Designing an antibody Fv against a TfoX/Sxy family protein

The target is a TfoX/Sxy family protein from Rhodobacterales, with this sequence: MSLSDGDIAFAVDLFADLGALTTRKMFGGMCLYHDGTVFALQSSDGRLYLKTKDPIGLFDSQTDQFHNMPYYAVPEDLLDDPDAACAAARTALMALA

The binder is an antibody Fv with a heavy chain (HC) and a light chain (LC), starting as: VH: QVQLQQSRAELARPGASVKMSCKASGYTDTYHEIQWVKQRPGQALEWIGYIFPELDITKNNQKFKDKATLTADKSSSTAYMQLSSLTSDDSAVYYCARVYDIRFYWGQGTTLTVSS VL: DIVLTQSPAILSVTPGDSVSLSCRASQSVEKMLHWYQQRSHESPRLLITYATKLNSGIPSRFSGNGSGTDFTLNINSVETEDFGMYFCQQLIDDPITFGGGTKLEIK

Predicted starting complex, target first:
């Protein structure tokens, strides 16, 4: 399974309103950075995760963890809501600072 | 902070193999990625590849796929690089580095000298 | 592979001079570019991350600018401890690549 151009475009578009986005291929997939800080991971199957130590606080649920790393799956309802997805990303970024 | 301690300098003959180590200490998290980089005297650094022990993932620069084999022992927080079929072109300093966000945190380097 | 071309190869200056070092990428690396200092027989020392961000513990006389393909490292009022090699690194795509370096030497 490999990450498609469509998967990458979806991820970039979802978080576009954050601004200052940069991508880098890592972890067999792709990582998204805001102003040099990594905040999201897209696995090779296209699934999106946000970097957080508190998925329940961030998402109101314990979503799937990417292996043993501090990345938790973005809930399905946020994937169709860029404003909500970006709000979650901003919250995660502030906690990383 | 993670500190990386690399193994001692190596002297080897052409055709031999060597295995060098990169031990991480001062861990505060359960995962780490170890990058490997080659620097010949007076030359630019060259990326060899990485290993992510927690995910059991490795990736090599295609240039080094038949030269370098990356492994790790999670219980000792040690990454290894084996270089095979040594030639004089393999004489270099080899660095390991841990990546946090986009920042590389470098070990002190291991010098390999290949001479007949 | 993304090629990073640094210029000049050698830059001879007197302490107190201000200098600019260039790194040009063969294709856009956005802002995924780092600058390093390397003294003889030492590991690389990270100066600037993400093209413009000063790394913790690095003196403010160092700064970086640029994005895409053209990047500059600036050193305002060079001090004697600043002499050595400087190189850039791109991290946007594998293989990770490094520039050939600029040697900053005393005039």
């Amino acid at each position: 399974m490999s990450l498609s151009d469509g998967d990458i475009a979806f991820a970039v578009d979802l978080f576009a309103d954050l601004g200052a986005l940069t991508t880098r291929k890592m972890f067999g997939g792709m990582c998204l950075y805001h102003d040099g800080t990594v905040f999201a991971l897209q696995s090779s199957d296209g699934r999106l995760y946000l970097k957080t130590k508190d998925p329940i606080g961030l998402f109101d649920s314990q979503t799937d963890q990417f292996h043993n790393m501090p990345y938790y799956a973005v809930p399905e309802d946020l994937l169709d809501d860029p404003d909500a997805a970006c709000a979650a990303a901003r919250t995660a970024l502030m906690a990383l600072a | 902070q993670v500190q990386l301690q690399q193994s001692r300098a190596e002297l080897a003959r052409p055709g031999a193999s060597v295995k060098m180590s990169c031990k991480a200490s001062g861990y505060t998290d359960t995962y780490h990625e170890i990058q490997w980089v080659k620097q010949r005297p007076g030359q630019a650094l060259e990326w060899i590849g990485y290993i992510f022990p927690e995910l059991d993932i490795t990736k090599n620069n295609q240039k080094f796929k038949d030269k370098a084999t990356l492994t790790a022992d999670k219980s000792s927080s040690t990454a290894y690089m084996q270089l095979s079929s040594l030639t004089s072109d393999d004489s270099a300093v080899y660095y390991c580095a841990r990546v946090y966000d986009i920042r590389f945190y470098w070990g002190q380097g291991t010098t390999l000298t290949v001479s007949s | 592979d993304i090629v990073l071309t640094q210029s000049p190869a050698i830059l001879s200056v007197t302490p107190g001079d201000s200098v600019s070092l260039s790194c040009r990428a063969s294709q856009s690396v956005e802002k995924m570019l780092h600058w390093y200092q390397q003294r003889s027989h030492e590991s690389p020392r990270l100066l600037i991350t993400y093209a413009t961000k000063l790394n913790s513990g690095i003196p403010s006389r160092f700064s970086g600018n640029g994005s895409g393909t053209d990047f500059t490292l600036n050193i305002n009022s060079v001090e004697t401890e600043d002499f050595g090699m400087y190189f850039c690194q791109q991290l946007i795509d594998d293989p990770i690549t490094f520039g050939g370096g600029t040697k900053l030497e005393i005039k």

The site on the target comprises strand residues L21 to K25, Y33, V38 and K51, and loop residues M26 to G28, D35, G36 and F66 to M69. Binder residues always carry HC or LC, and unprefixed residues belong to the target. Numbering is sequential along each chain.

All structures and binding effects here are computed, not measured in a laboratory. Each trial mutates the incumbent, the best design so far.

Problem 1. How would HC T30→R / LC Y50→H change the binder's engagement with the target?

Solution. It weakens predicted engagement, so the starting design stays. LC Y50 hydrogen-bonds to T22 and rests against T22, D35 and G36, whereas HC T30 only grazes N68. Losing the tyrosine seems the likelier cause, but the mutations come together and the variant cannot be placed reliably on the target.

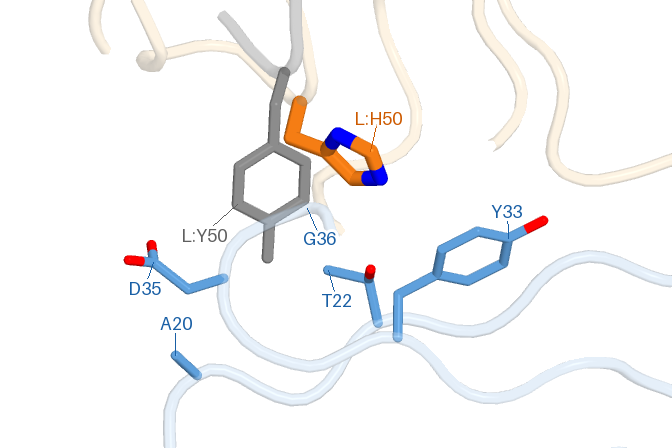
LC Y50→H near A20, T22, Y33, D35 and G36, with the old side chain gray, the new one orange and target residues blue. In every panel, a dashed line is a polar contact in that particular model; the discussion ignores those that don't recur across predictions.

Problem 2. What does LC M32→E / LC I92→R do to affinity?

Solution. It reduces predicted affinity, and both mutations are dropped. LC M32 lies against T22 and R24, while LC I92 brushes T23 and R24. Charged replacements may be costly to shield from water along this strand, though there is no dependable model of the new contacts.

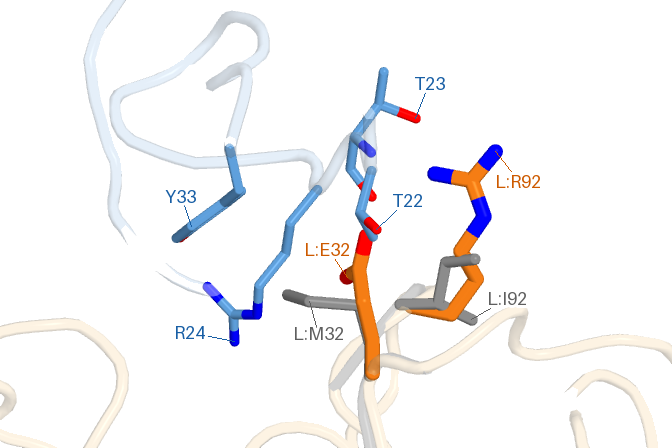
LC M32→E / LC I92→R, overlaid on the earlier design's pose, beside T22, T23, R24 and Y33.

Problem 3. Sort HC H32→Y / HC V99→L into one of three bins: stronger binder, weaker binder, or no change.

Solution. Stronger binder, as modelled, and it becomes the incumbent. HC V99 has no stable target contact, but the longer leucine reaches M26, a good nonpolar partner. Neither side chain at HC position 32 touches the target steadily. Elsewhere, HC E33 gains a hydrogen bond to the F27 backbone, HC L55 leaves F27, and HC D101 loses its salt bridge to K51. The leucine plausibly helps, but is not tested alone.

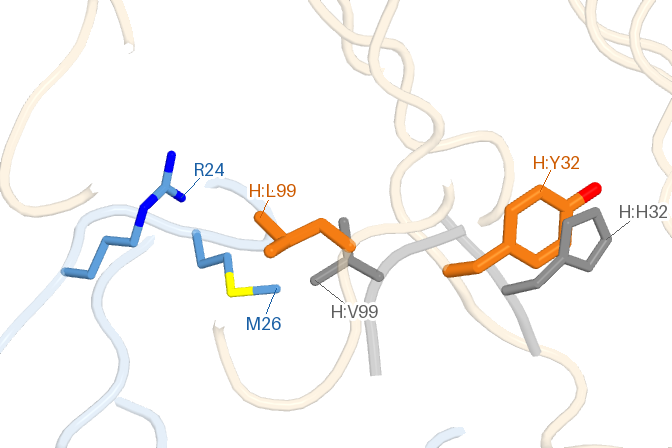
HC H32→Y / HC V99→L with target residues R24 and M26.

Problem 4. How would HC F52→D / LC L91→I change engagement?

Solution. It greatly weakens predicted engagement, and the incumbent stands. HC F52 presses against F27 and M69, a greasy patch that should suit aspartate poorly. LC L91 hydrogen-bonds to R24 through its backbone, which a beta-branched isoleucine might shift. With no trustworthy structure for the variant, either could be responsible.

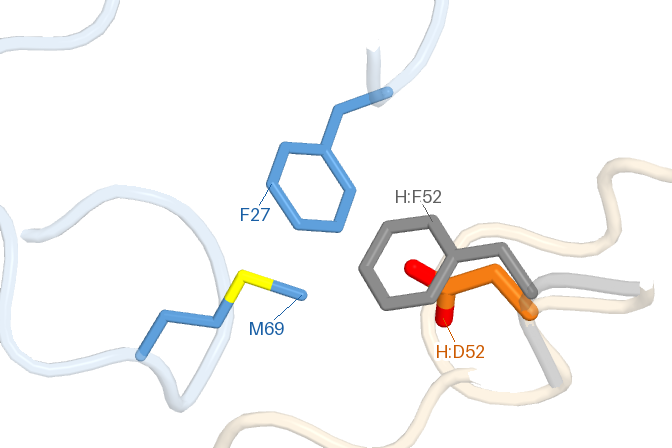
HC F52→D with target residues F27 and M69.

Problem 5. What does HC Y31→S do to affinity?

Solution. It leaves predicted affinity about the same, and the tyrosine stays. HC Y31 contacts M69 and P70, while serine keeps only M69. Meanwhile HC E54 meets H67 and HC Y100 hydrogen-bonds to K51. The ring may contribute little, or these gains may offset its loss.

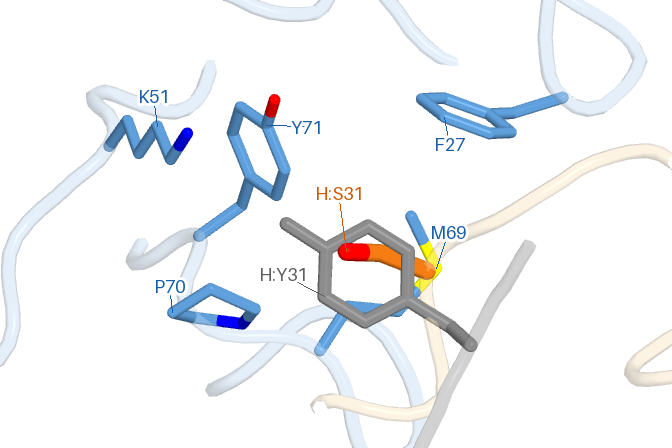
HC Y31→S among target residues F27, K51, M69, P70 and Y71.

Problem 6. Is LC I92→L a stronger binder, a weaker binder, or no change?

Solution. A stronger binder by prediction, and the new incumbent. Both isomers merely skim T22, T23 and R24, so direct contacts do not explain it. Elsewhere, HC E54 settles against H67, the HC D101 backbone hydrogen-bonds to Y33, and LC Y50 hydrogen-bonds to the G36 backbone. LC M32 loses its packing with R24, as does LC K53 with D35. The new shape may let the whole interface reseat.

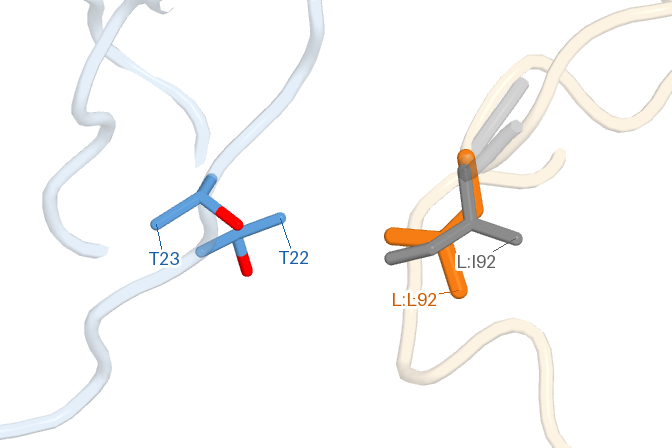
LC I92→L beside target residues T22 and T23.

Problem 7. How would HC L55→H / HC I102→N change engagement?

Solution. Computed engagement weakens sharply, so neither is kept. HC L55 leans on H67, and HC I102 on Y33 and G36. Both replacements are more polar and probably pack less well there, but the variant finds no convincing placement and their effects cannot be separated.

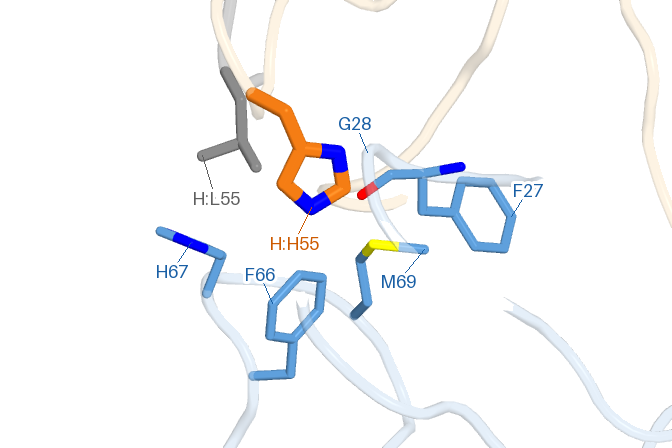
HC L55→H, overlaid on the earlier design's pose, near F27, G28, F66, H67 and M69.

Problem 8. What does HC I57→S / HC L99→V do to affinity?

Solution. It greatly reduces predicted affinity, and the incumbent holds. Valine scarcely reaches M26, and serine gives up the light touch of HC I57 on F27. HC I102 leaves G36, and the hydrogen bonds gained in trial 6 vanish, although the packing lost there returns. This fits a need for leucine's reach at HC position 99, though the serine may share the blame.

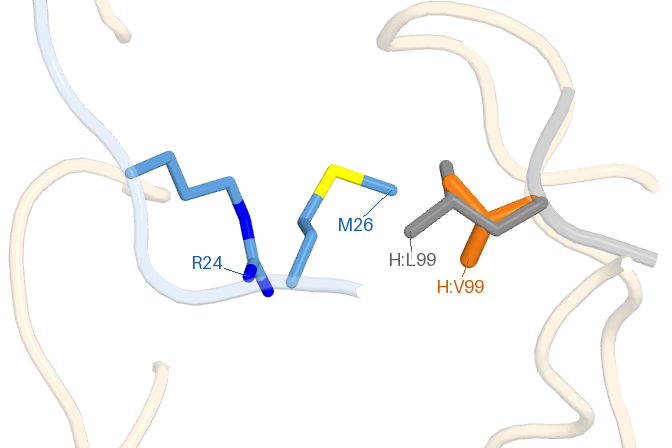
HC L99→V with target residues R24 and M26.

Problem 9. Which bin takes HC Y100→D / LC P95→E: stronger, weaker, or no change?

Solution. Much stronger in the prediction, and both mutations join the incumbent. Neither original residue contacts the target steadily. HC D100 only grazes M26 and F27, and LC E95 makes no lasting contact. LC M32 gains packing with Y33, and LC D94 trades a salt bridge to R24 for packing against K25. These contacts hardly explain so large a gain. Altered loop shapes, or extra negative charge facing a site with several basic residues, might contribute.

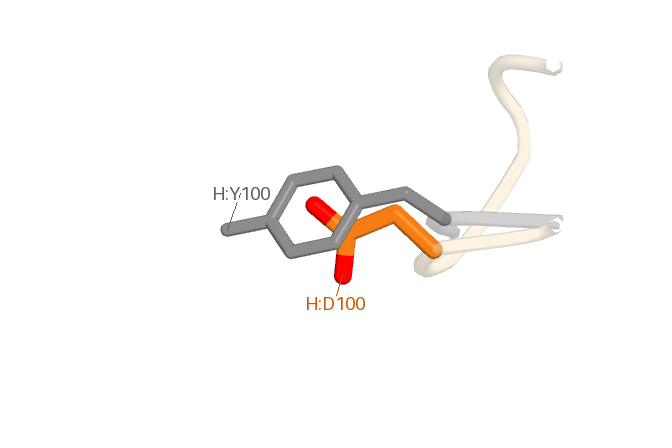
HC Y100→D, with no target residue close enough to be drawn.

Problem 10. How would HC F52→W / LC L91→P change engagement?

Solution. Modelled engagement is far weaker, and the pair is discarded. Tryptophan may be too bulky where HC F52 meets F27 and M69. Proline constrains the backbone and could disturb the hydrogen bond between LC L91 and R24. No reliable complex is available to check either idea.

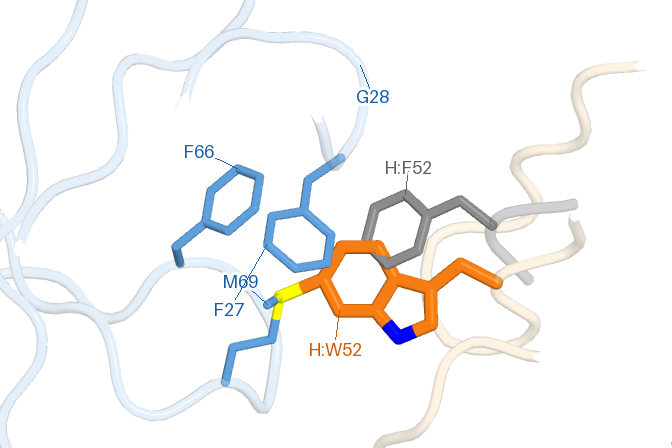
HC F52→W among target residues F27, G28, F66 and M69.

Problem 11. What does HC F52→P alone do to affinity?

Solution. It cuts predicted affinity steeply, so phenylalanine stays. The ring that covers F27 and M69 is gone, and the binding arrangement becomes uncertain. This single mutation shows that the position matters in itself. Together with the aspartate and tryptophan variants, it suggests a need for phenylalanine's size and shape, although proline may also bend the loop.

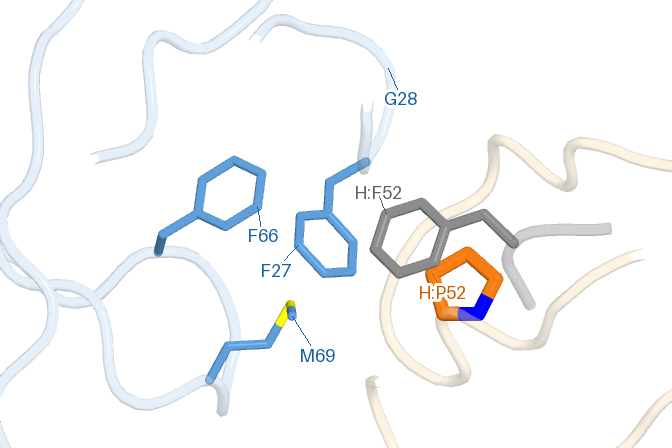
HC F52→P among target residues F27, G28, F66 and M69.

Problem 12. Sort LC Y50→K: stronger binder, weaker binder, or no change?

Solution. A much weaker binder, as computed, and it is not kept. Lysine preserves the packing with G36 and the hydrogen bond to its backbone, but loses D35 despite their opposite charges. HC I102 also leaves G36. Tyrosine's broad ring appears to suit this loop better than a flexible, charged chain.

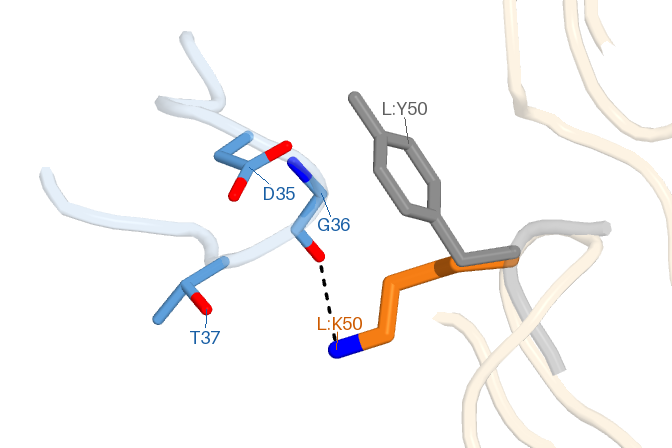
LC Y50→K beside target residues D35, G36 and T37.

Problem 13. How would HC E54→P / LC I96→E change engagement?

Solution. It greatly weakens predicted engagement, leaving the incumbent in place. Proline still touches H67 but lacks the hydrogen bond from HC E54 to N68. HC I102 loses G36, and LC M32 loses Y33. In exchange, LC E96 turns a faint contact with R24 into a salt bridge, HC D100 pairs with K51, HC Y31 meets N68 and HC F52 meets F66. New salt bridges evidently do not guarantee a better design.

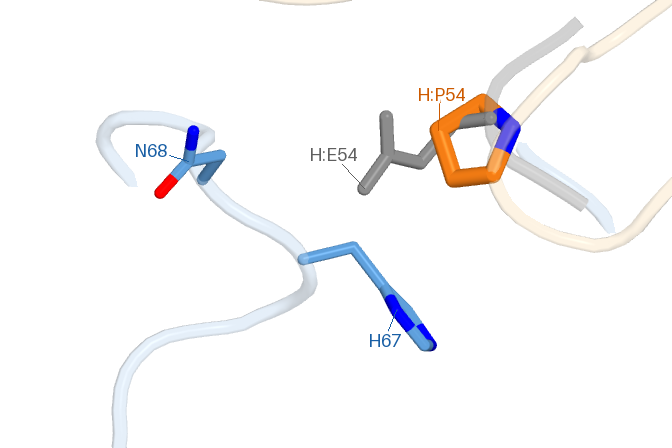
HC E54→P with target residues H67 and N68.

Problem 14. What does LC E30→I / LC Y50→F do to affinity?

Solution. Expected affinity drops a long way, and both are set aside. Isoleucine cannot make the hydrogen bond from LC E30 to T22. Phenylalanine sits against Y33 and G36, losing D35 and, having no hydroxyl, the bond to the G36 backbone. LC M32 also leaves T22, and HC I102 leaves G36. The lost polar groups probably help position the light chain.

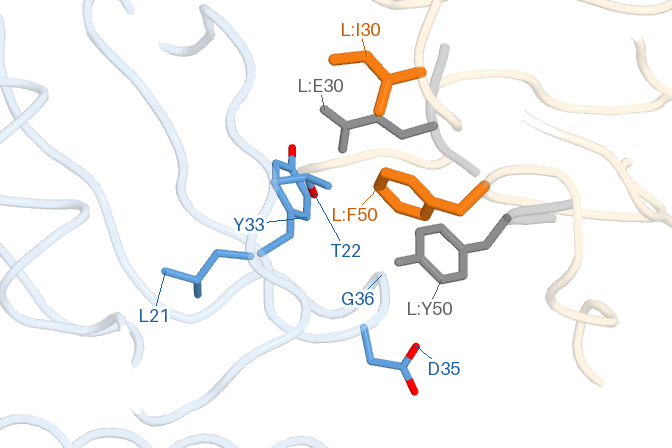
LC E30→I / LC Y50→F near target residues L21, T22, Y33, D35 and G36.

Problem 15. Is LC E30→Q a stronger binder, a weaker binder, or no change?

Solution. A weaker binder by prediction, so glutamate stays. The hydrogen bond to T22 fades to a glancing touch. Since glutamine is nearly the same size, the charged carboxylate seems to be the better partner for this threonine.

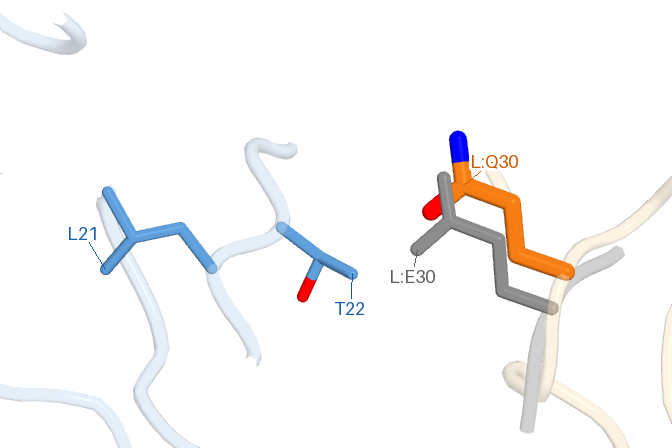
LC E30→Q beside target residues L21 and T22.

Problem 16. How would HC E54→S / LC K53→H change engagement?

Solution. It weakens modelled engagement, and the incumbent remains. Serine keeps H67 but, like proline, loses the hydrogen bond to N68. Histidine rests against D35 without the bond that LC K53 makes to its backbone. Added packing of HC Y31 with N68, HC F52 with F66 and LC M32 with R24 apparently fails to compensate.

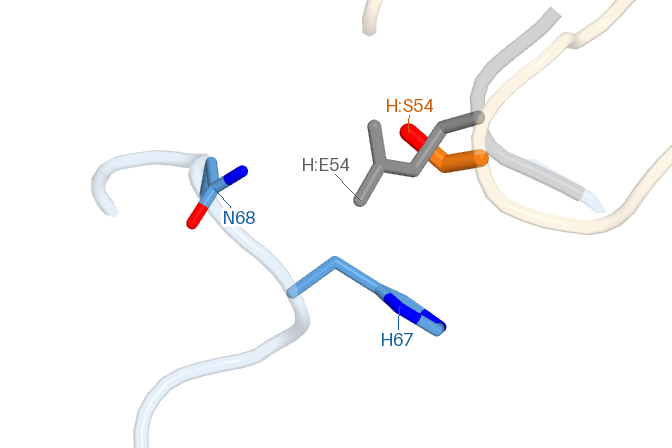
HC E54→S with target residues H67 and N68.

The best design overall carries HC H32→Y / HC V99→L / HC Y100→D / LC I92→L / LC P95→E. It is predicted to bind far better than the start, with a confidently modelled interface. Its sequence is: VH: QVQLQQSRAELARPGASVKMSCKASGYTDTYYEIQWVKQRPGQALEWIGYIFPELDITKNNQKFKDKATLTADKSSSTAYMQLSSLTSDDSAVYYCARLDDIRFYWGQGTTLTVSS VL: DIVLTQSPAILSVTPGDSVSLSCRASQSVEKMLHWYQQRSHESPRLLITYATKLNSGIPSRFSGNGSGTDFTLNINSVETEDFGMYFCQQLLDDEITFGGGTKLEIK

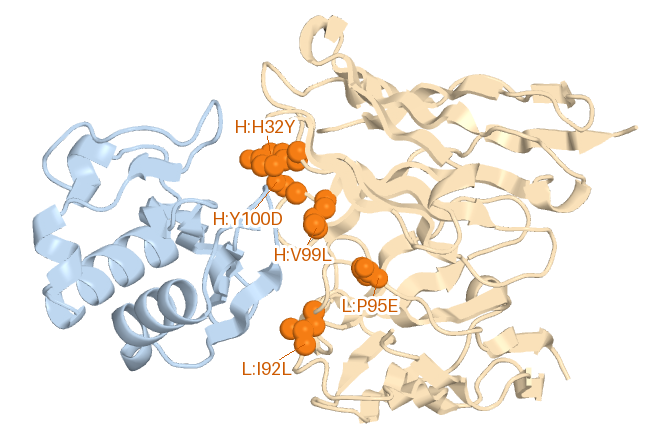
The final complex, with the target pale blue, the binder pale orange and side chains that differ from the start as orange spheres.

For this target, the predictions favor well-fitted nonpolar side chains on the heavy chain: HC F52 against F27 and M69, HC L99 against M26, HC L55 against H67, and HC I102 against Y33 and G36. Around these they favor hydrogen bonds from LC E30 to T22, HC E54 to N68, and the LC L91 backbone to R24, with HC E33, LC K53 and the aromatic LC Y50 bonding to the backbones of F27, D35 and G36 respectively. In the final model, nonpolar LC M32 covers T22 and Y33, and acidic HC D101 pairs with K51. LC L92 and the combination of HC D100 with LC E95 are also favored despite little direct contact.

Single mutations give the clearest support for HC F52, LC E30, LC Y50 and LC L92. The predictions argue against replacing these, against shrinking the nonpolar contact residues or making them polar, against putting proline at contact positions, and against giving up hydrogen bonds for extra contacts elsewhere.